Researcher: The target is Cystatin-B, with this sequence: MMCGAPSAAQPATAETQNMADQVRSQLEEKENKKFPVFEAVSFRSQVVAGTNYFIKVHVGDEEFVHLRVFQSLPHENKPLTLSNYQTNKAKHDELSYF

The starting minibinder is: SPEEYYSIEEMKEEMKKYGGLSEKQANATLEYLKKLVKLQGGLSEEEEEELFQSHFRIVLPYFKEQKAKREAQ

Backbone model:
Amino acid sequence: MMCGAPSAAQPATAETQNMADQVRSQLEEKENKKFPVFEAVSFRSQVVAGTNYFIKVHVGDEEFVHLRVFQSLPHENKPLTLSNYQTNKAKHDELSYF
Amino acid sequence: SPEEYYSIEEMKEEMKKYGGLSEKQANATLEYLKKLVKLQGGLSEEEEEELFQSHFRIVLPYFKEQKAKREAQ
């Protein structure tokens, strides 16, 4: 499957926070941990017959996580999926593709 | 290098043909792709058109693949 050119990192928007919120429980289940602080900071996007969003989220103190969230094409009406993630990230760690 | 160009009408026809999308669904998909183009920011009108075309060229093979899978069953 072809992938589009990745975007530059951009500041999180309300939509970015909404995406993070929709996958928060998926991360909490995988980590067996609650994240009472879950503030989206920035994101990048990549078209892949739908779109991958790579989102930096502040989870308290000086700890961040990076999420890969897949949004399917509009007609498919599928929920957002947490397809991958990275924990123990720092504020200025580059938001890479993974 | 030269890439195949699609008019709006051609894009809708391809999505209906290969994806089984209604007119409304095809329009929604095009709006979605245009939104992704606008997220880049700072692009000229020509650059936006090129990116829009690029996005469509990424999703069209997906529709063709899905149709081929249905017909193989």

Modeller: All structures and outcomes here are computed rather than measured, so any effect on binding is a prediction.

Researcher: The first trial is Q40H, in a loop of the binder. How does it fare?

Modeller: It ranks about level with the start, which remains the parent sequence. Histidine rests against the target's Ser7 just as glutamine does.

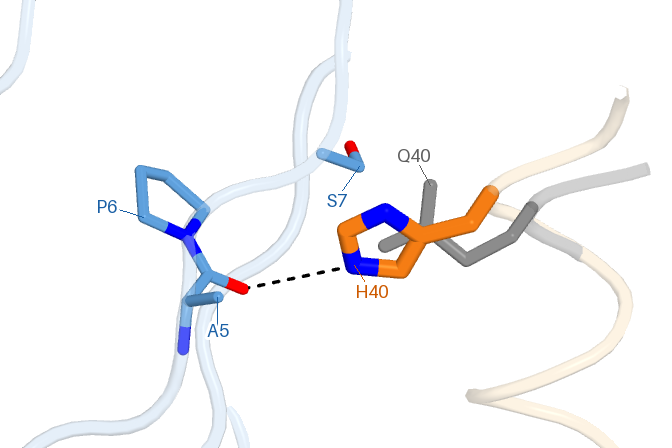
Q40H beside target Ala5, Pro6 and Ser7, with the old side chain gray, the new one orange and target residues blue. Here and below, any dashes link polar atoms that lie close in one sampled model; the description keeps to bonds found in a majority of the models.

Researcher: What about Y32W, in the binder's second helix?

Modeller: That ranks far lower. Tyr32 hydrogen-bonds to the target's Thr51 and Gln71 and lies against Leu73 and Pro74. Tryptophan yields no reliable pose, so perhaps its larger ring fits poorly in these surroundings.

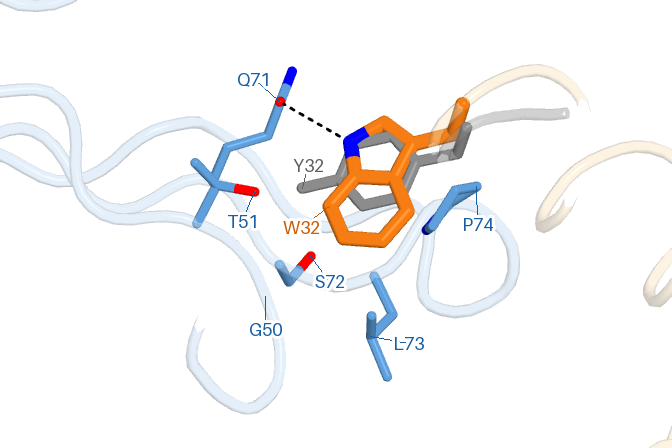
Y32W with target Thr51, Gln71, Leu73 and Pro74.

Researcher: And I58T, in the third helix?

Modeller: It ranks lower. Ile58 covers the target's Met2, Cys3, Gly4 and Val47, whereas threonine keeps only Cys3 and Val47. A smaller, polar side chain probably serves this greasy patch less well.

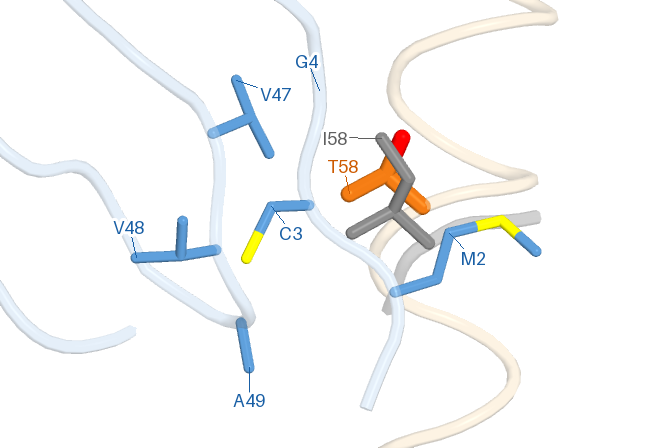
I58T with target Met2, Cys3, Gly4 and Val47.

Researcher: How does Y32R compare?

Modeller: The ranking hardly moves, and tyrosine stays. Arginine gives up the bonds to the target's Thr51 and Gln71, but lies along Gln71 and Pro74 and bonds to the Ser72 backbone. Elsewhere the binder gains some packing and loses Leu39's backbone bond to target Gln10, so the changes may cancel.

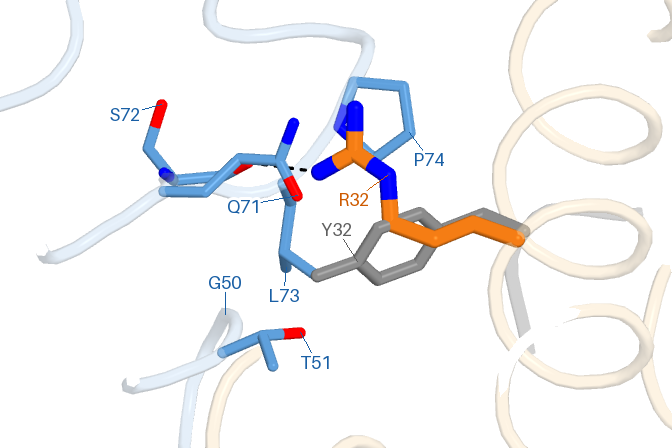
Y32R with target Thr51, Gln71, Ser72 and Pro74.

Researcher: Next comes Q25A in the second helix, together with I58Y.

Modeller: The pair ranks far lower, with no dependable pose. Alanine shortens a side chain that touches the target's His75, while tyrosine may crowd the patch around Cys3 and Val47. Either could be responsible.

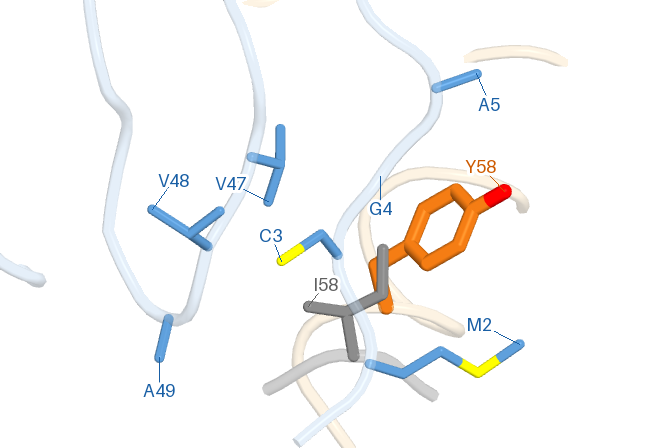
I58Y with target Met2, Cys3, Gly4 and Val47.

Researcher: What do Q40M and E65D do together?

Modeller: They rank lower. Met40 still meets the target's Ser7, and binder position 65, in the third helix, has no lasting contact either way. The binder's Tyr32 loses its bond to Gln71, but neither swap clearly accounts for that.

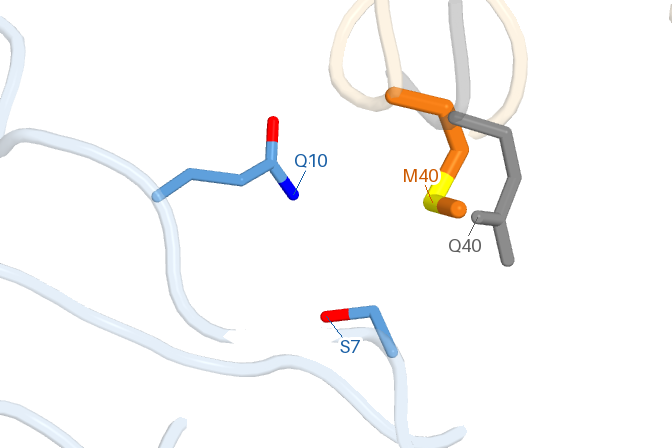
Q40M with target Ser7 and Gln10.

Researcher: Suppose Q40H is paired with its loop neighbour, G41K?

Modeller: This trial ranks higher and becomes the parent sequence. His40 keeps the contact with target Ser7. Lys41 grazes target Gln10, where glycine has no steady contact, and the binder's Leu36 now meets Thr51. Since Q40H alone is neutral, the gain seems to need lysine, by itself or with histidine.

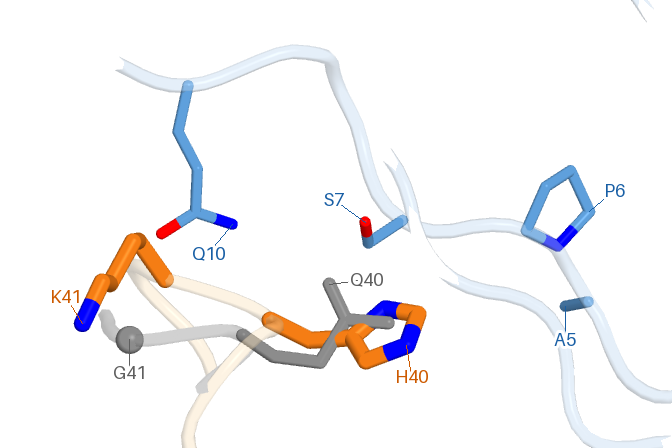
Q40H and G41K with target Ser7 and Gln10.

Researcher: Then L36Q, in the second helix?

Modeller: It ranks higher, and Gln36 joins the parent sequence. Glutamine keeps leucine's packing against the target's Val47 and Thr51, and its amide adds a hydrogen bond to Tyr53. That plausibly suits a strand surface mixing methyl and hydroxyl groups. Meanwhile, the binder's Tyr32 trades its Gln71 bond for one to the Thr51 backbone.

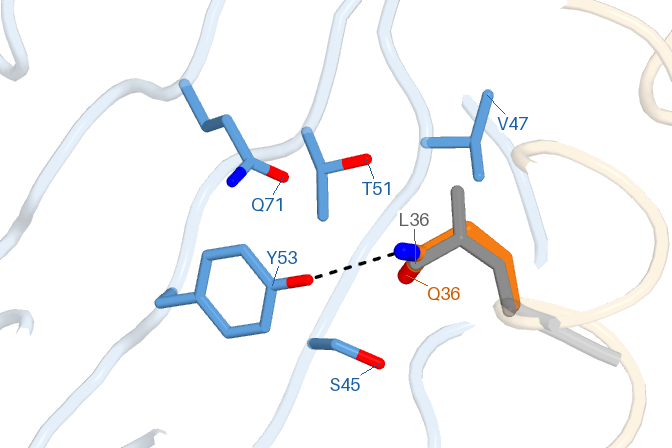
L36Q with target Val47, Thr51 and Tyr53.

Researcher: What happens with F63P, in the third helix?

Modeller: The design ranks far lower. Phe63 sits against the target's Leu73 and His75, while proline holds no steady contact. The binder's Tyr62 also loses Ala49 and Leu73. Proline lacks a backbone NH, so it may distort the helix as well as removing the aromatic ring.

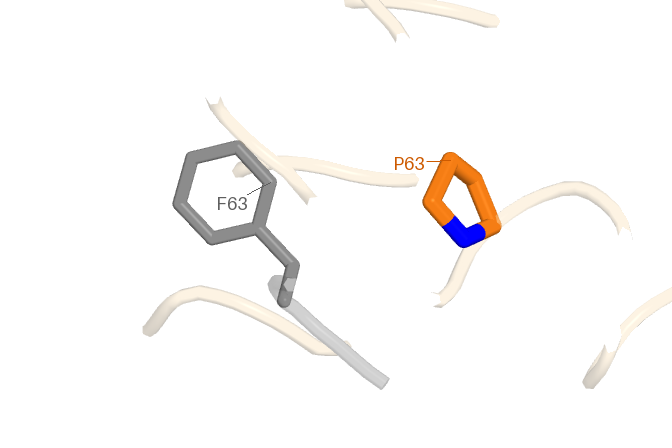
F63P, with the old binder laid onto the new pose.

Researcher: And Q36H?

Modeller: Lower than the parent sequence. Histidine keeps the contacts with the target's Val47, Thr51 and Tyr53, and even adds a bond to Thr51 and packing on Tyr53. The contacts don't explain the drop, though a rigid ring may fit less comfortably than a flexible amide.

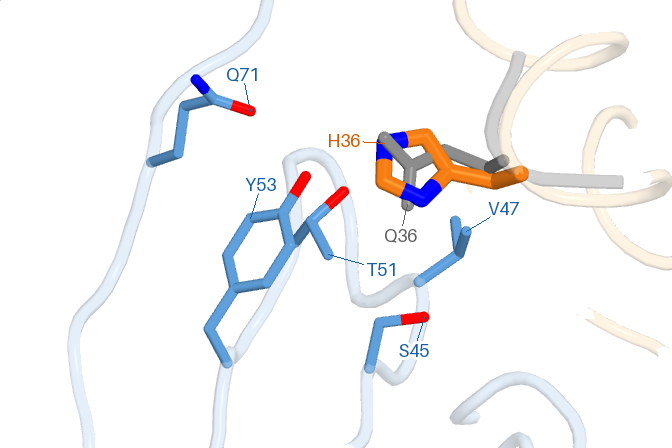
Q36H with target Val47, Thr51 and Tyr53.

Researcher: What about E4P, near the binder's N-terminus, with H40Q?

Modeller: Together they rank lower. In the current parent sequence, His40 lies along the target's Ala5, Pro6 and Ser7 and bonds to the Ala5 backbone. Glutamine retains only Ser7. That loss could matter, but an effect of Pro4 cannot be excluded, although neither it nor Glu4 steadily touches the target.

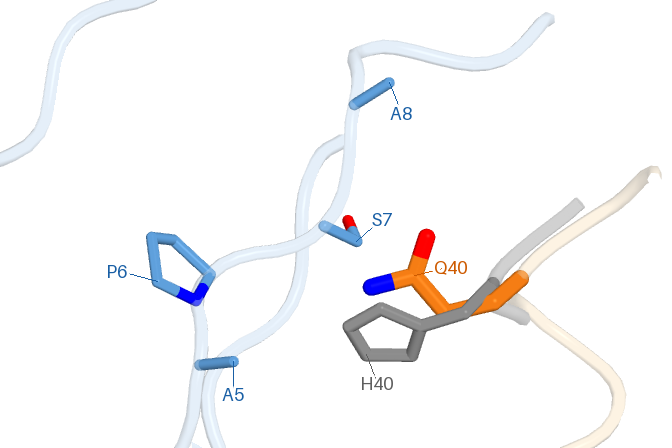
H40Q with target Ala5, Pro6 and Ser7.

Researcher: How does L21T do, in the loop before the second helix?

Modeller: Threonine ranks lower. Both side chains touch the target's His75, so the contacts offer little explanation. The longer, nonpolar leucine may cover that ring better.

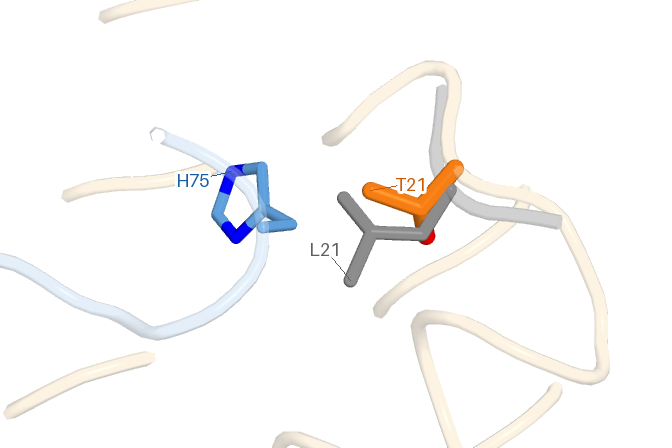
L21T with target His75.

Researcher: And H40D?

Modeller: That ranks lower. Aspartate touches the target's Ser7 but loses the packing on Ala5 and Pro6, along with the backbone bond. It is short and normally cannot donate a hydrogen bond, which probably makes it a poorer partner for this loop.

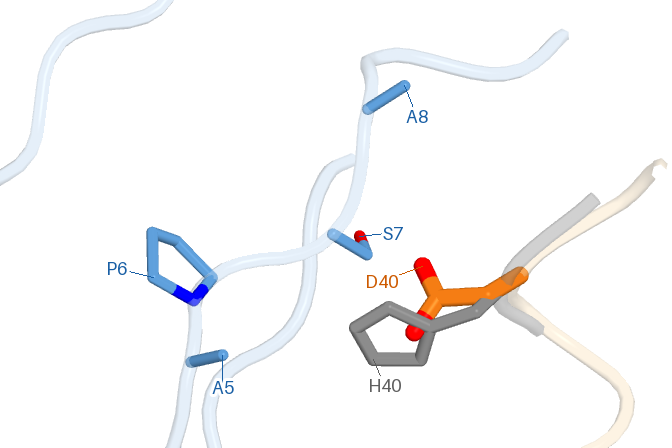
H40D with target Ala5, Pro6 and Ser7.

Researcher: What does Y32W do in the current parent sequence?

Modeller: Here it ranks higher and is carried forward. Tryptophan keeps the target's Leu73 and Pro74 and a hydrogen bond to Thr51, giving up the backbone bond there but spreading onto Val47 and Gly50. The broader coverage seems to outweigh the binder's His40 losing Ala5. Since the same swap ranks far lower in the starting design, its value depends on the intervening changes at binder positions 36, 40 and 41. Nearby Gln36 may help accommodate the ring, but no trial isolates that.

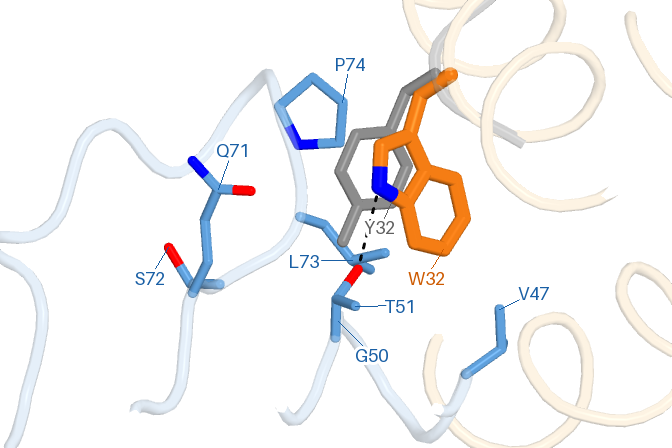
Y32W with target Val47, Gly50, Thr51, Leu73 and Pro74.

Researcher: How does W32F compare?

Modeller: Phenylalanine ranks lower. It touches the target's Gly50, Thr51, Leu73 and Pro74, but loses Val47 and cannot make the Thr51 hydrogen bond. Both the reach and the NH of tryptophan's ring likely help here.

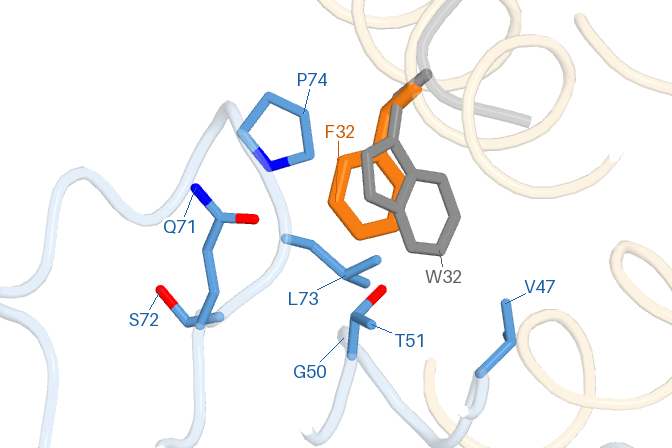
W32F with target Val47, Gly50, Thr51, Leu73 and Pro74.

Researcher: And I58M?

Modeller: It ranks far lower. Ile58 now contacts the target's Met2, Cys3 and Val48, and methionine exchanges Val48 for Gly4. That small shift hardly explains so large a drop. Taken with the threonine result, it suggests that the site prefers a side chain both branched and nonpolar.

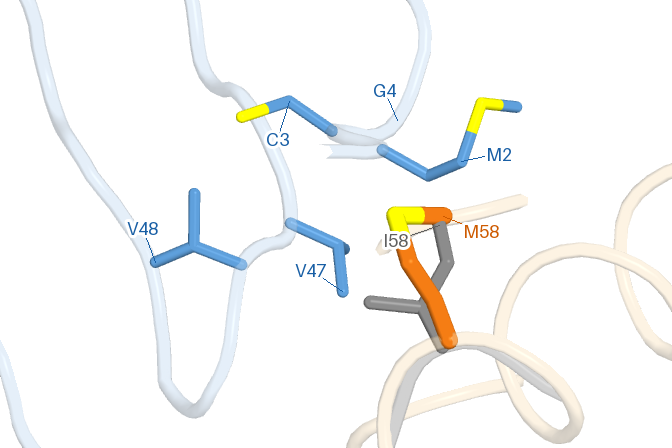
I58M with target Met2, Cys3, Gly4 and Val48.

Researcher: Which design is best overall?

Modeller: The one carrying Y32W, L36Q, Q40H and G41K. It ranks far higher than the start and has a confidently predicted interface. Its sequence is: SPEEYYSIEEMKEEMKKYGGLSEKQANATLEWLKKQVKLHKGLSEEEEEELFQSHFRIVLPYFKEQKAKREAQ

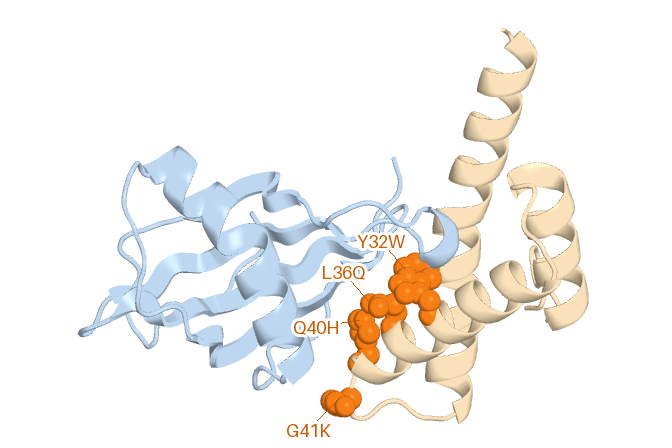
The final complex, with the target pale blue, the binder pale orange and side chains that differ from the start as orange spheres.

Researcher: So what does this target want from a binder?

Modeller: The predictions favor a large aromatic with a hydrogen-bond donor at binder position 32, spanning the target's Val47 to Pro74 surface and bonding to Thr51, provided the surrounding sequence accommodates it. Beside it, they favor glutamine at 36, which packs while bonding to target Tyr53. In the binder's loop, His40 with Lys41 is preferred, with histidine against target Ser7.

They also favor keeping the binder's nonpolar contacts: Ile58 on the target's Met2, Cys3 and Val48, Phe63 on Leu73 and His75, and Leu21 on His75. The binder's Lys35 forms a salt bridge with target Glu15, and its Tyr62 bonds to Glu76, though no trial tests either position.

The modelled results argue against proline at binder position 63, threonine at 21 or 58, methionine at 58 and aspartate at 40. Histidine at 36 is disfavored too, despite its extra contacts.